# Fitting a nanobody to a DUF465 protein

A small, greasy valine sits on one helix of our target, a DUF465 domain-containing protein from Alphaproteobacteria. Around it lie leucines, alanines and charged residues. What should a nanobody offer such a surface?

Target: MPDPEALAEIEQRIAIIRDNLRELVEQAAGYSGAADEELNSDRIANQQARLDALLKERDELLKQ

Starting nanobody: ELQLVESGGGLVQAGGSLTVSCAASGFISRDDAAHWSRQAPGKERELVATIFFEDFINYADTVKGRFTISRDNAKNTLYLQMNSLKPEDTAMYYCARLGFSGGYRFYWGQGTQVTVSG

Here is the predicted structure of the unmutated complex.
């Protein structure tokens, strides 16, 4: 049985990253002007990588 | 080079349904962020629906409950199922997909026109 505190922490981190992703894509779609599209896309890619790692970590925790 | 081609647009009556597709060709290494956006004449482009890997999905409030984004990874195809269409849904619909070519950027299709007659 997984440690409930560890699971809750991972779930909270996942939720934060999902909020970040939603905001970043909304910014990308609504851009008019000089904000660096490349920097925004880099941030999205980074957050996706972090999300992937957290989801794998959660899966491992749930096997306990 | 990643290339995106939308299809499935057309003329439909208000209340009707339509599915638009976005086929990706070229190299795709994983299911990165993808979205549908739309632009009506004289208006700014707006985000309609977003899908991330693990099927984390977001919709614009104006389409929630009516539109469904999905994908078929085996076919490298992104879909937008549109139900209960309204004249205000009339727009050019674009798919976009995050890709990498010397840096991360969104690749955009040419768009497919959806026209809803009232």

Every structure and every effect on binding here is computed, not measured. Numbering runs sequentially along each chain, not by an antibody scheme.

## 1. T50I and F56L

Do T50I and F56L compromise recognition of the target? Yes, predicted recognition falls below the start's. In CDR2, T50 rests on that valine, target V25, and F56 on target R18. Without the hydroxyl and the ring, the variant cannot be placed reliably, and neither edit can be singled out.

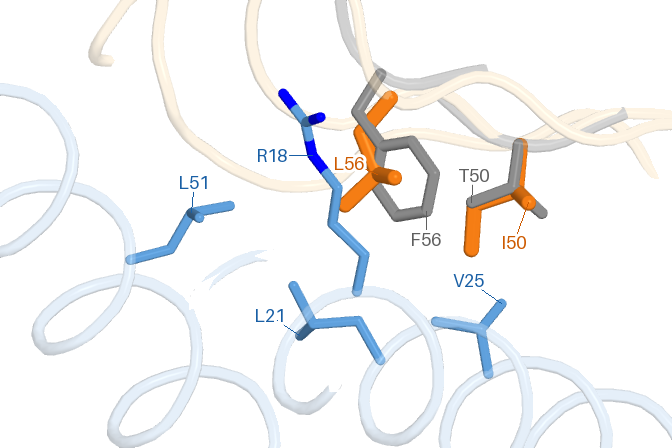
T50I and F56L overlaid on the earlier pose, with old side chains gray, new ones orange, and target R18 and V25 blue. The close-ups each come from a single predicted structure, whose polar contacts are dashed; the discussion ignores those that don't recur across predictions.

## 2. N58S and F106Y

If built, would the N58S, F106Y variant outbind the running best? Probably not; it is predicted to fall short. N58 lies against target R22, and F106 against target A28 and I44. Serine may lack reach, or tyrosine's hydroxyl may suit those nonpolar neighbours poorly, but the new pose is uncertain.

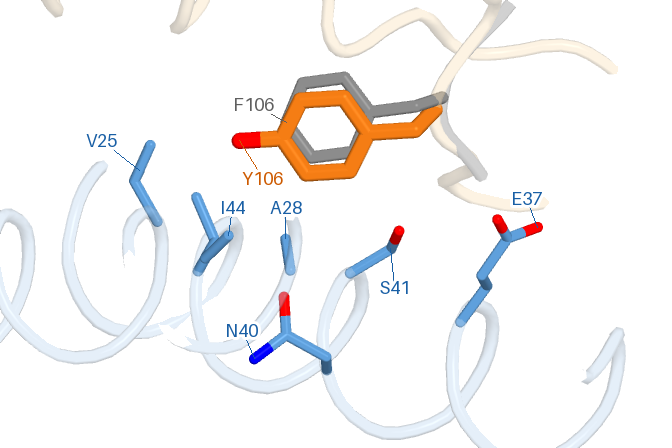
F106Y beside target A28 and I44.

## 3. F53V and L98Y

So, F53V with L98Y: good idea or bad for binding? Neither, really; predicted binding holds about steady. V53 keeps target L51 but releases Q48 and D52, while Y98 hydrogen-bonds to the target backbone at S41 and A45. Gains may offset losses, and the start remains the running best.

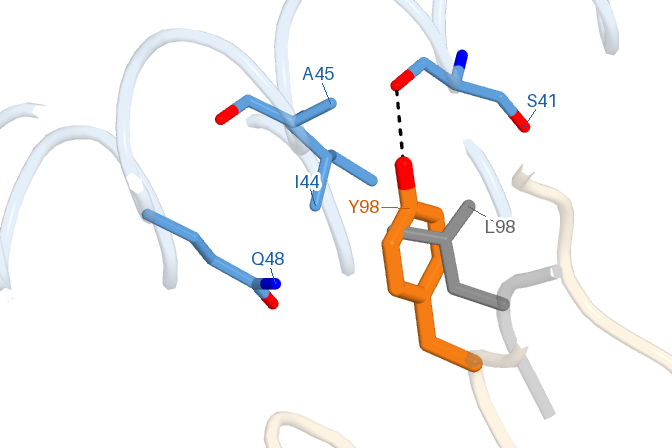
L98Y beside target S41, I44, A45 and Q48.

## 4. R30S, D32N and A34M

Which way does affinity move with R30S, D32N and A34M? Downward, in the prediction. In CDR1, R30 and D32 only graze target Q48, and A34 has no lasting contact, so the contacts leave this unexplained.

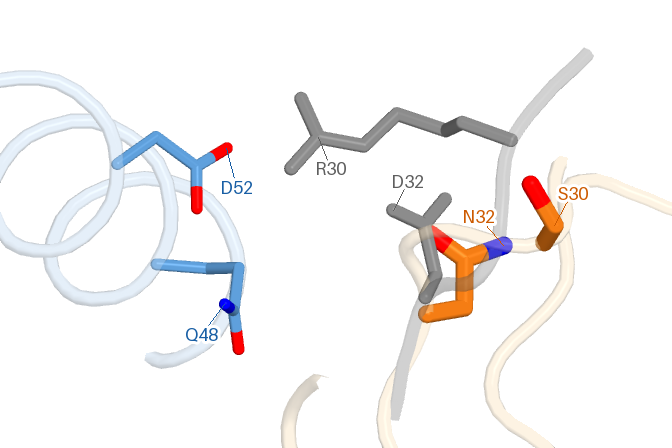
R30S and D32N near target Q48 and D52.

## 5. D32L and F56Y

How is binding affected by D32L and F56Y? Negatively, as modelled. One edit removes a charge near target Q48; the other adds a hydroxyl to the ring on target R18. No dependable pose shows which matters.

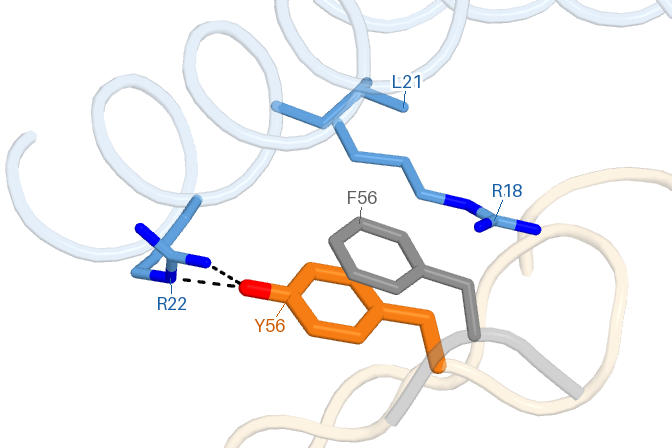
F56Y beside target R18, L21 and R22.

## 6. F52M and N58Y

Do F52M and N58Y compromise recognition? Yes, it is predicted to suffer. F52 spans target L21, V25 and Q48, and flexible methionine may fill that space less well. Tyrosine might also crowd target R22, though the variant's placement is unresolved.

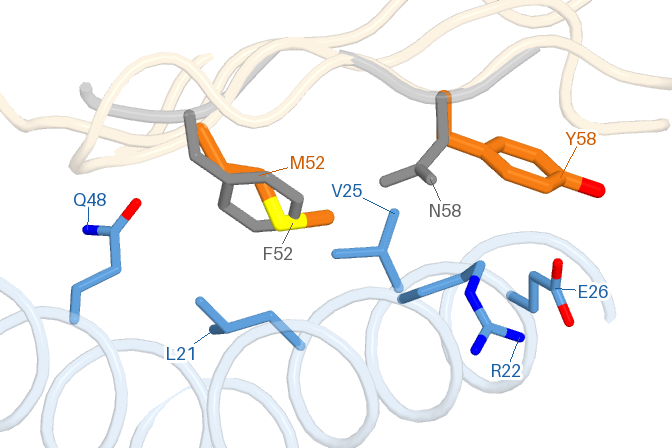
F52M and N58Y overlaid on the earlier pose, near target L21, R22 and V25.

## 7. E54Y and R105L

Would a variant with E54Y and R105L beat the running best? Probably not; weaker binding is expected. E54 only brushes target L55 here, and R105 target S41. Two charges disappear, but such faint contacts explain little.

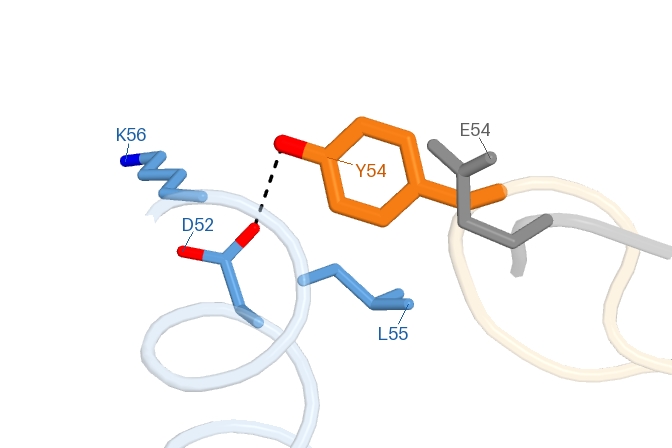
E54Y near target D52, L55 and K56.

## 8. A33P and F53A

Now, A33P with F53A: good idea or bad? Good idea; predicted affinity rises, and both edits carry forward. P33 trades alanine's backbone hydrogen bond to target Q48 for packing against target I44 and Q48, while the binder's D31 picks up a backbone hydrogen bond to Q48. A53 surrenders most of the old ring's contact, so perhaps the loops settle better without that bulk.

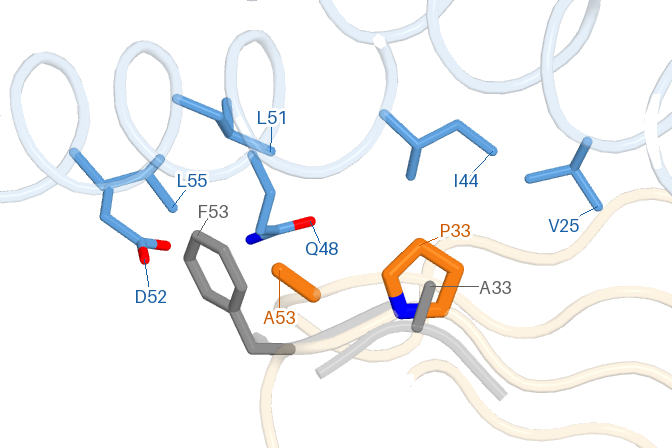
A33P and F53A near target I44, Q48 and L51.

## 9. D31N and F56Y

Where does affinity go with D31N and F56Y? Upward, as computed, giving a new running best. D31 sat close to target D52, negative beside negative. Neutral N31 hydrogen-bonds to it instead, plausibly replacing repulsion with attraction. Y56 still leans on target R18, to which A53 gains a backbone hydrogen bond. F56Y also appeared in the unsuccessful variant 5, so it guarantees nothing by itself.

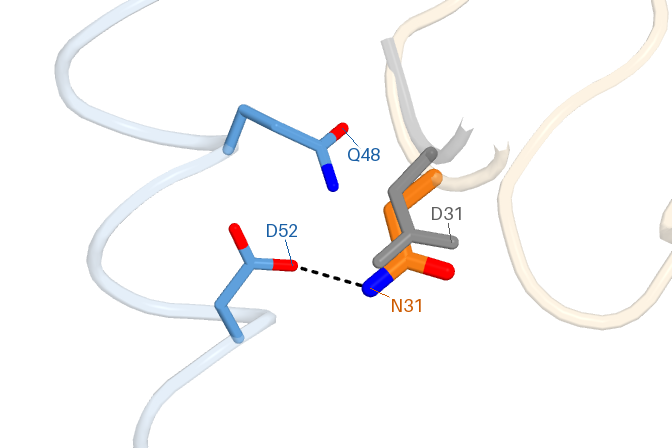
D31N beside target Q48 and D52.

## 10. D32I, Y56N and Y104R

How does binding respond to D32I, Y56N and Y104R? Very negatively, the prediction says. Although an acid near target D52 goes, so do the rings covering target R18 and A45. Lost packing is a reasonable suspect, but no trustworthy pose emerges.

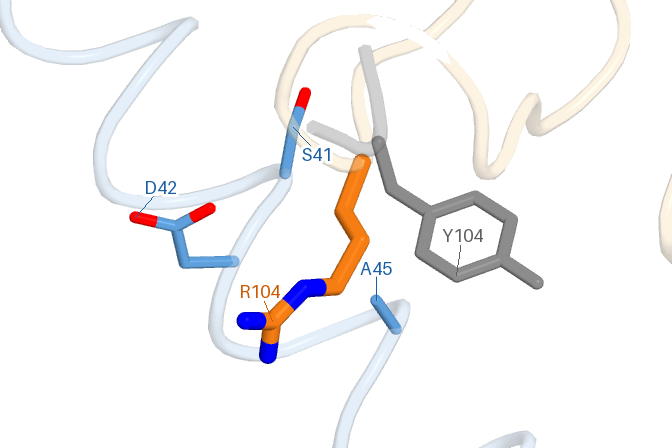
Y104R near target S41, D42 and A45.

## 11. E54Y and N58W

Do E54Y and N58W compromise recognition? Yes, severely, as modelled. In the running best, E54 forms salt bridges with target R18 and R58. Tyrosine keeps the contact with target L55 and hydrogen-bonds to D52, but has no charge to offer the arginines. N31 also loses its hydrogen bonds, while W58 stays on target R22. The broken polar network is the likely cost.

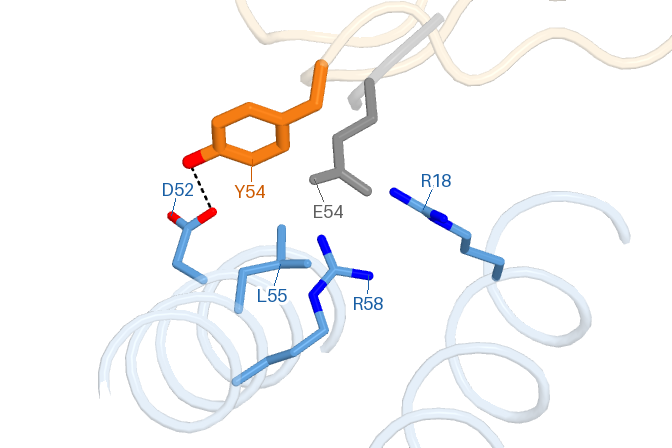
E54Y among target R18, D52, L55 and R58.

## 12. T50W and E54F

Suppose we built T50W with E54F: would it bind better than the running best? Probably not; it is predicted to fall far short. Phenylalanine cannot make E54's salt bridges either, and tryptophan may be too large against target V25. With the pose uncertain, both remain inferences.

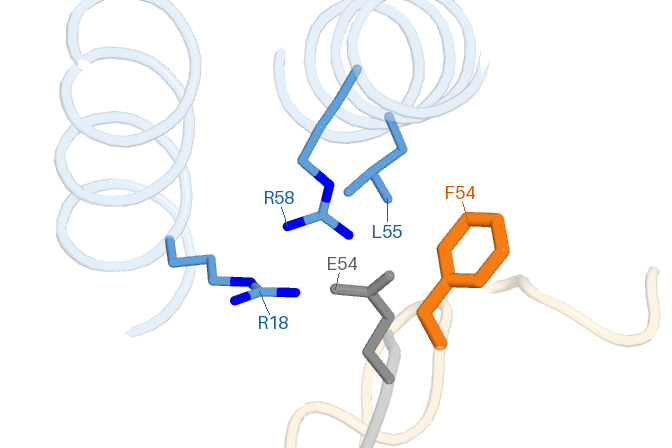
E54F near target R18, L55 and R58.

## 13. N31F and Y56R

What about N31F with Y56R, good idea or bad? Bad idea; predicted binding drops sharply, with no reliable pose. Phenylalanine cannot replace N31's hydrogen bond to target D52, and R56 could be repelled by target R18.

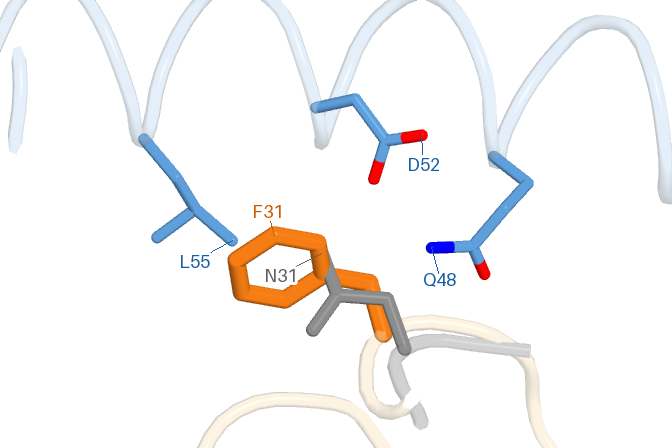
N31F near target Q48, D52 and L55.

## 14. Y104H, R105A and F106L

Which direction does affinity take with Y104H, R105A and F106L? Neither; predicted affinity stays about put, and the running best stands. H104 keeps target A45 and adds D42, L106 touches target A28 in place of I44, and position 105 still only skims the surface. This stretch of CDR3 seems tolerant.

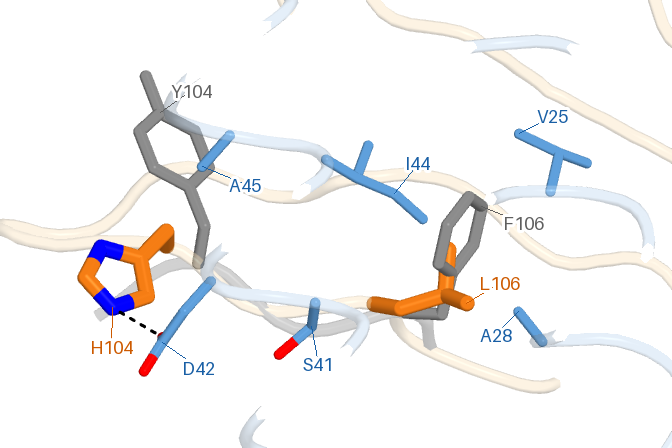
Y104H and F106L near target A28, D42, I44 and A45.

## 15. T50I and F52Y

How is binding affected by T50I and F52Y? Negatively, by a large computed margin. I50 still meets target V25, but the binder's Y52 and L47 both lose it. Small additions may disturb a close fit around that valine, and T50I has now featured in two losses.

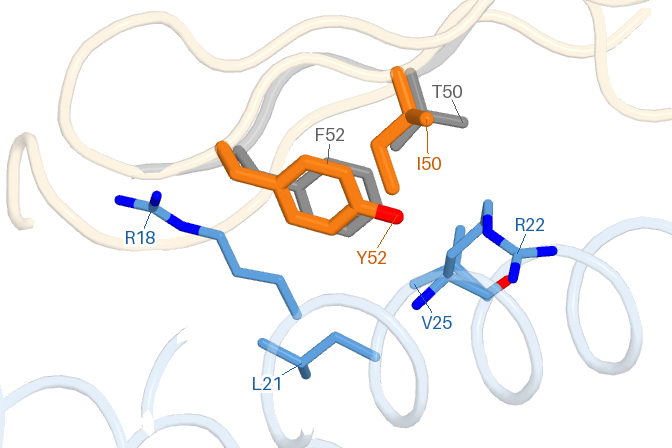
T50I and F52Y beside target L21, R22 and V25.

## 16. H35K and R105H

Is recognition compromised by H35K and R105H? Yes, the prediction is that it weakens. H35 rests on target V25, which lysine hardly reaches, and H105 stays peripheral. Framework R45 also loses its hydrogen bonds to the target backbone at A29 and Y31, suggesting a wider shift.

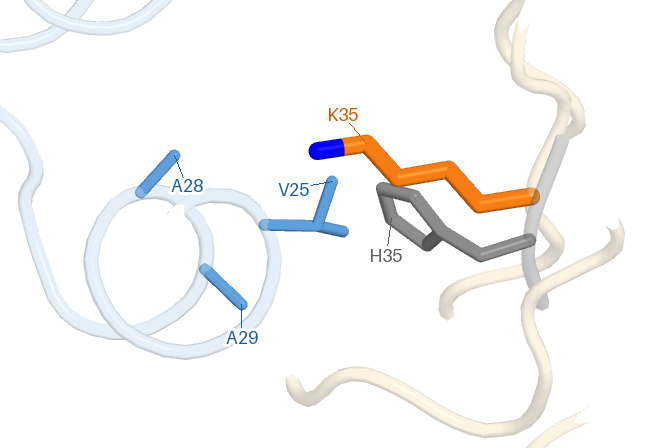
H35K near target V25, A28 and A29.

## 17. D32L, L98F and Y104W

Would a variant carrying D32L, L98F and Y104W outbind the running best? Most likely, yes; the predicted gain is large, and the edits are kept. L32 removes an acid near target D52 and settles against Q48. Where L98 merely grazed target I44, F98 covers S41, I44 and A45, and W104 stays on A45. Fuller packing and less repulsion probably contribute, though no edit is isolated. D32L was also in the losing variant 5, so its company appears to matter.

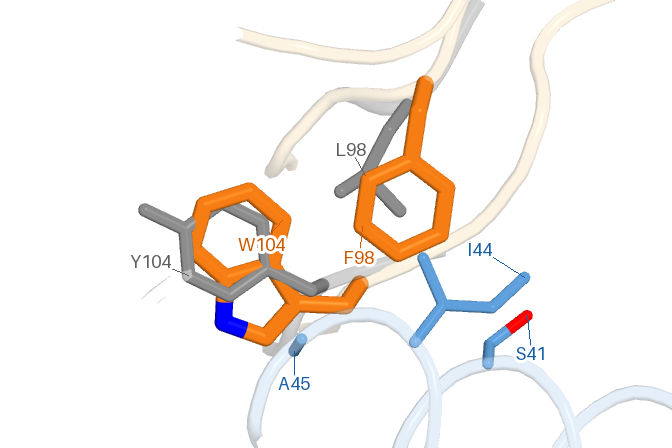
L98F and Y104W beside target S41, I44 and A45.

## What does this target want?

The best design is variant 17, predicted to bind far better than the start. It carries D31N, L98F, Y104W, F53A, F56Y, D32L and A33P.

Final nanobody: ELQLVESGGGLVQAGGSLTVSCAASGFISRNLPAHWSRQAPGKERELVATIFAEDYINYADTVKGRFTISRDNAKNTLYLQMNSLKPEDTAMYYCARFGFSGGWRFYWGQGTQVTVSG

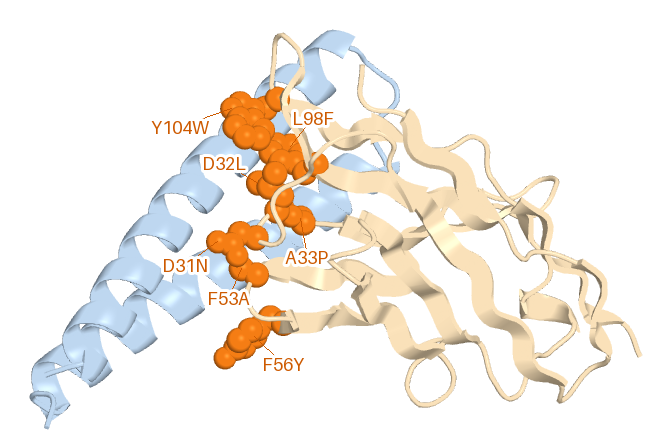
The final complex, target pale blue and binder pale orange, with side chains changed from the start as orange spheres.

The predictions favor a close fit around target V25, supplied by the binder's P33, H35, T50, F52 and F106, and aromatic side chains at 98 and 104 over the target's S41, I44 and A45. Among polar contacts, they favor an acid at 54 for target R18 and R58, and a neutral hydrogen-bond donor at 31 for target D52. The favored design also has leucine at 32 against target Q48, a small residue at 53, a ring at 56 against target R18, and framework R45 bonded to the target backbone.

They disfavor variants that enlarge T50, replace H35, F52 or N58, exchange E54 for an aromatic, or remove the ring at 56. Because the edits always came in groups, each of these preferences is an inference.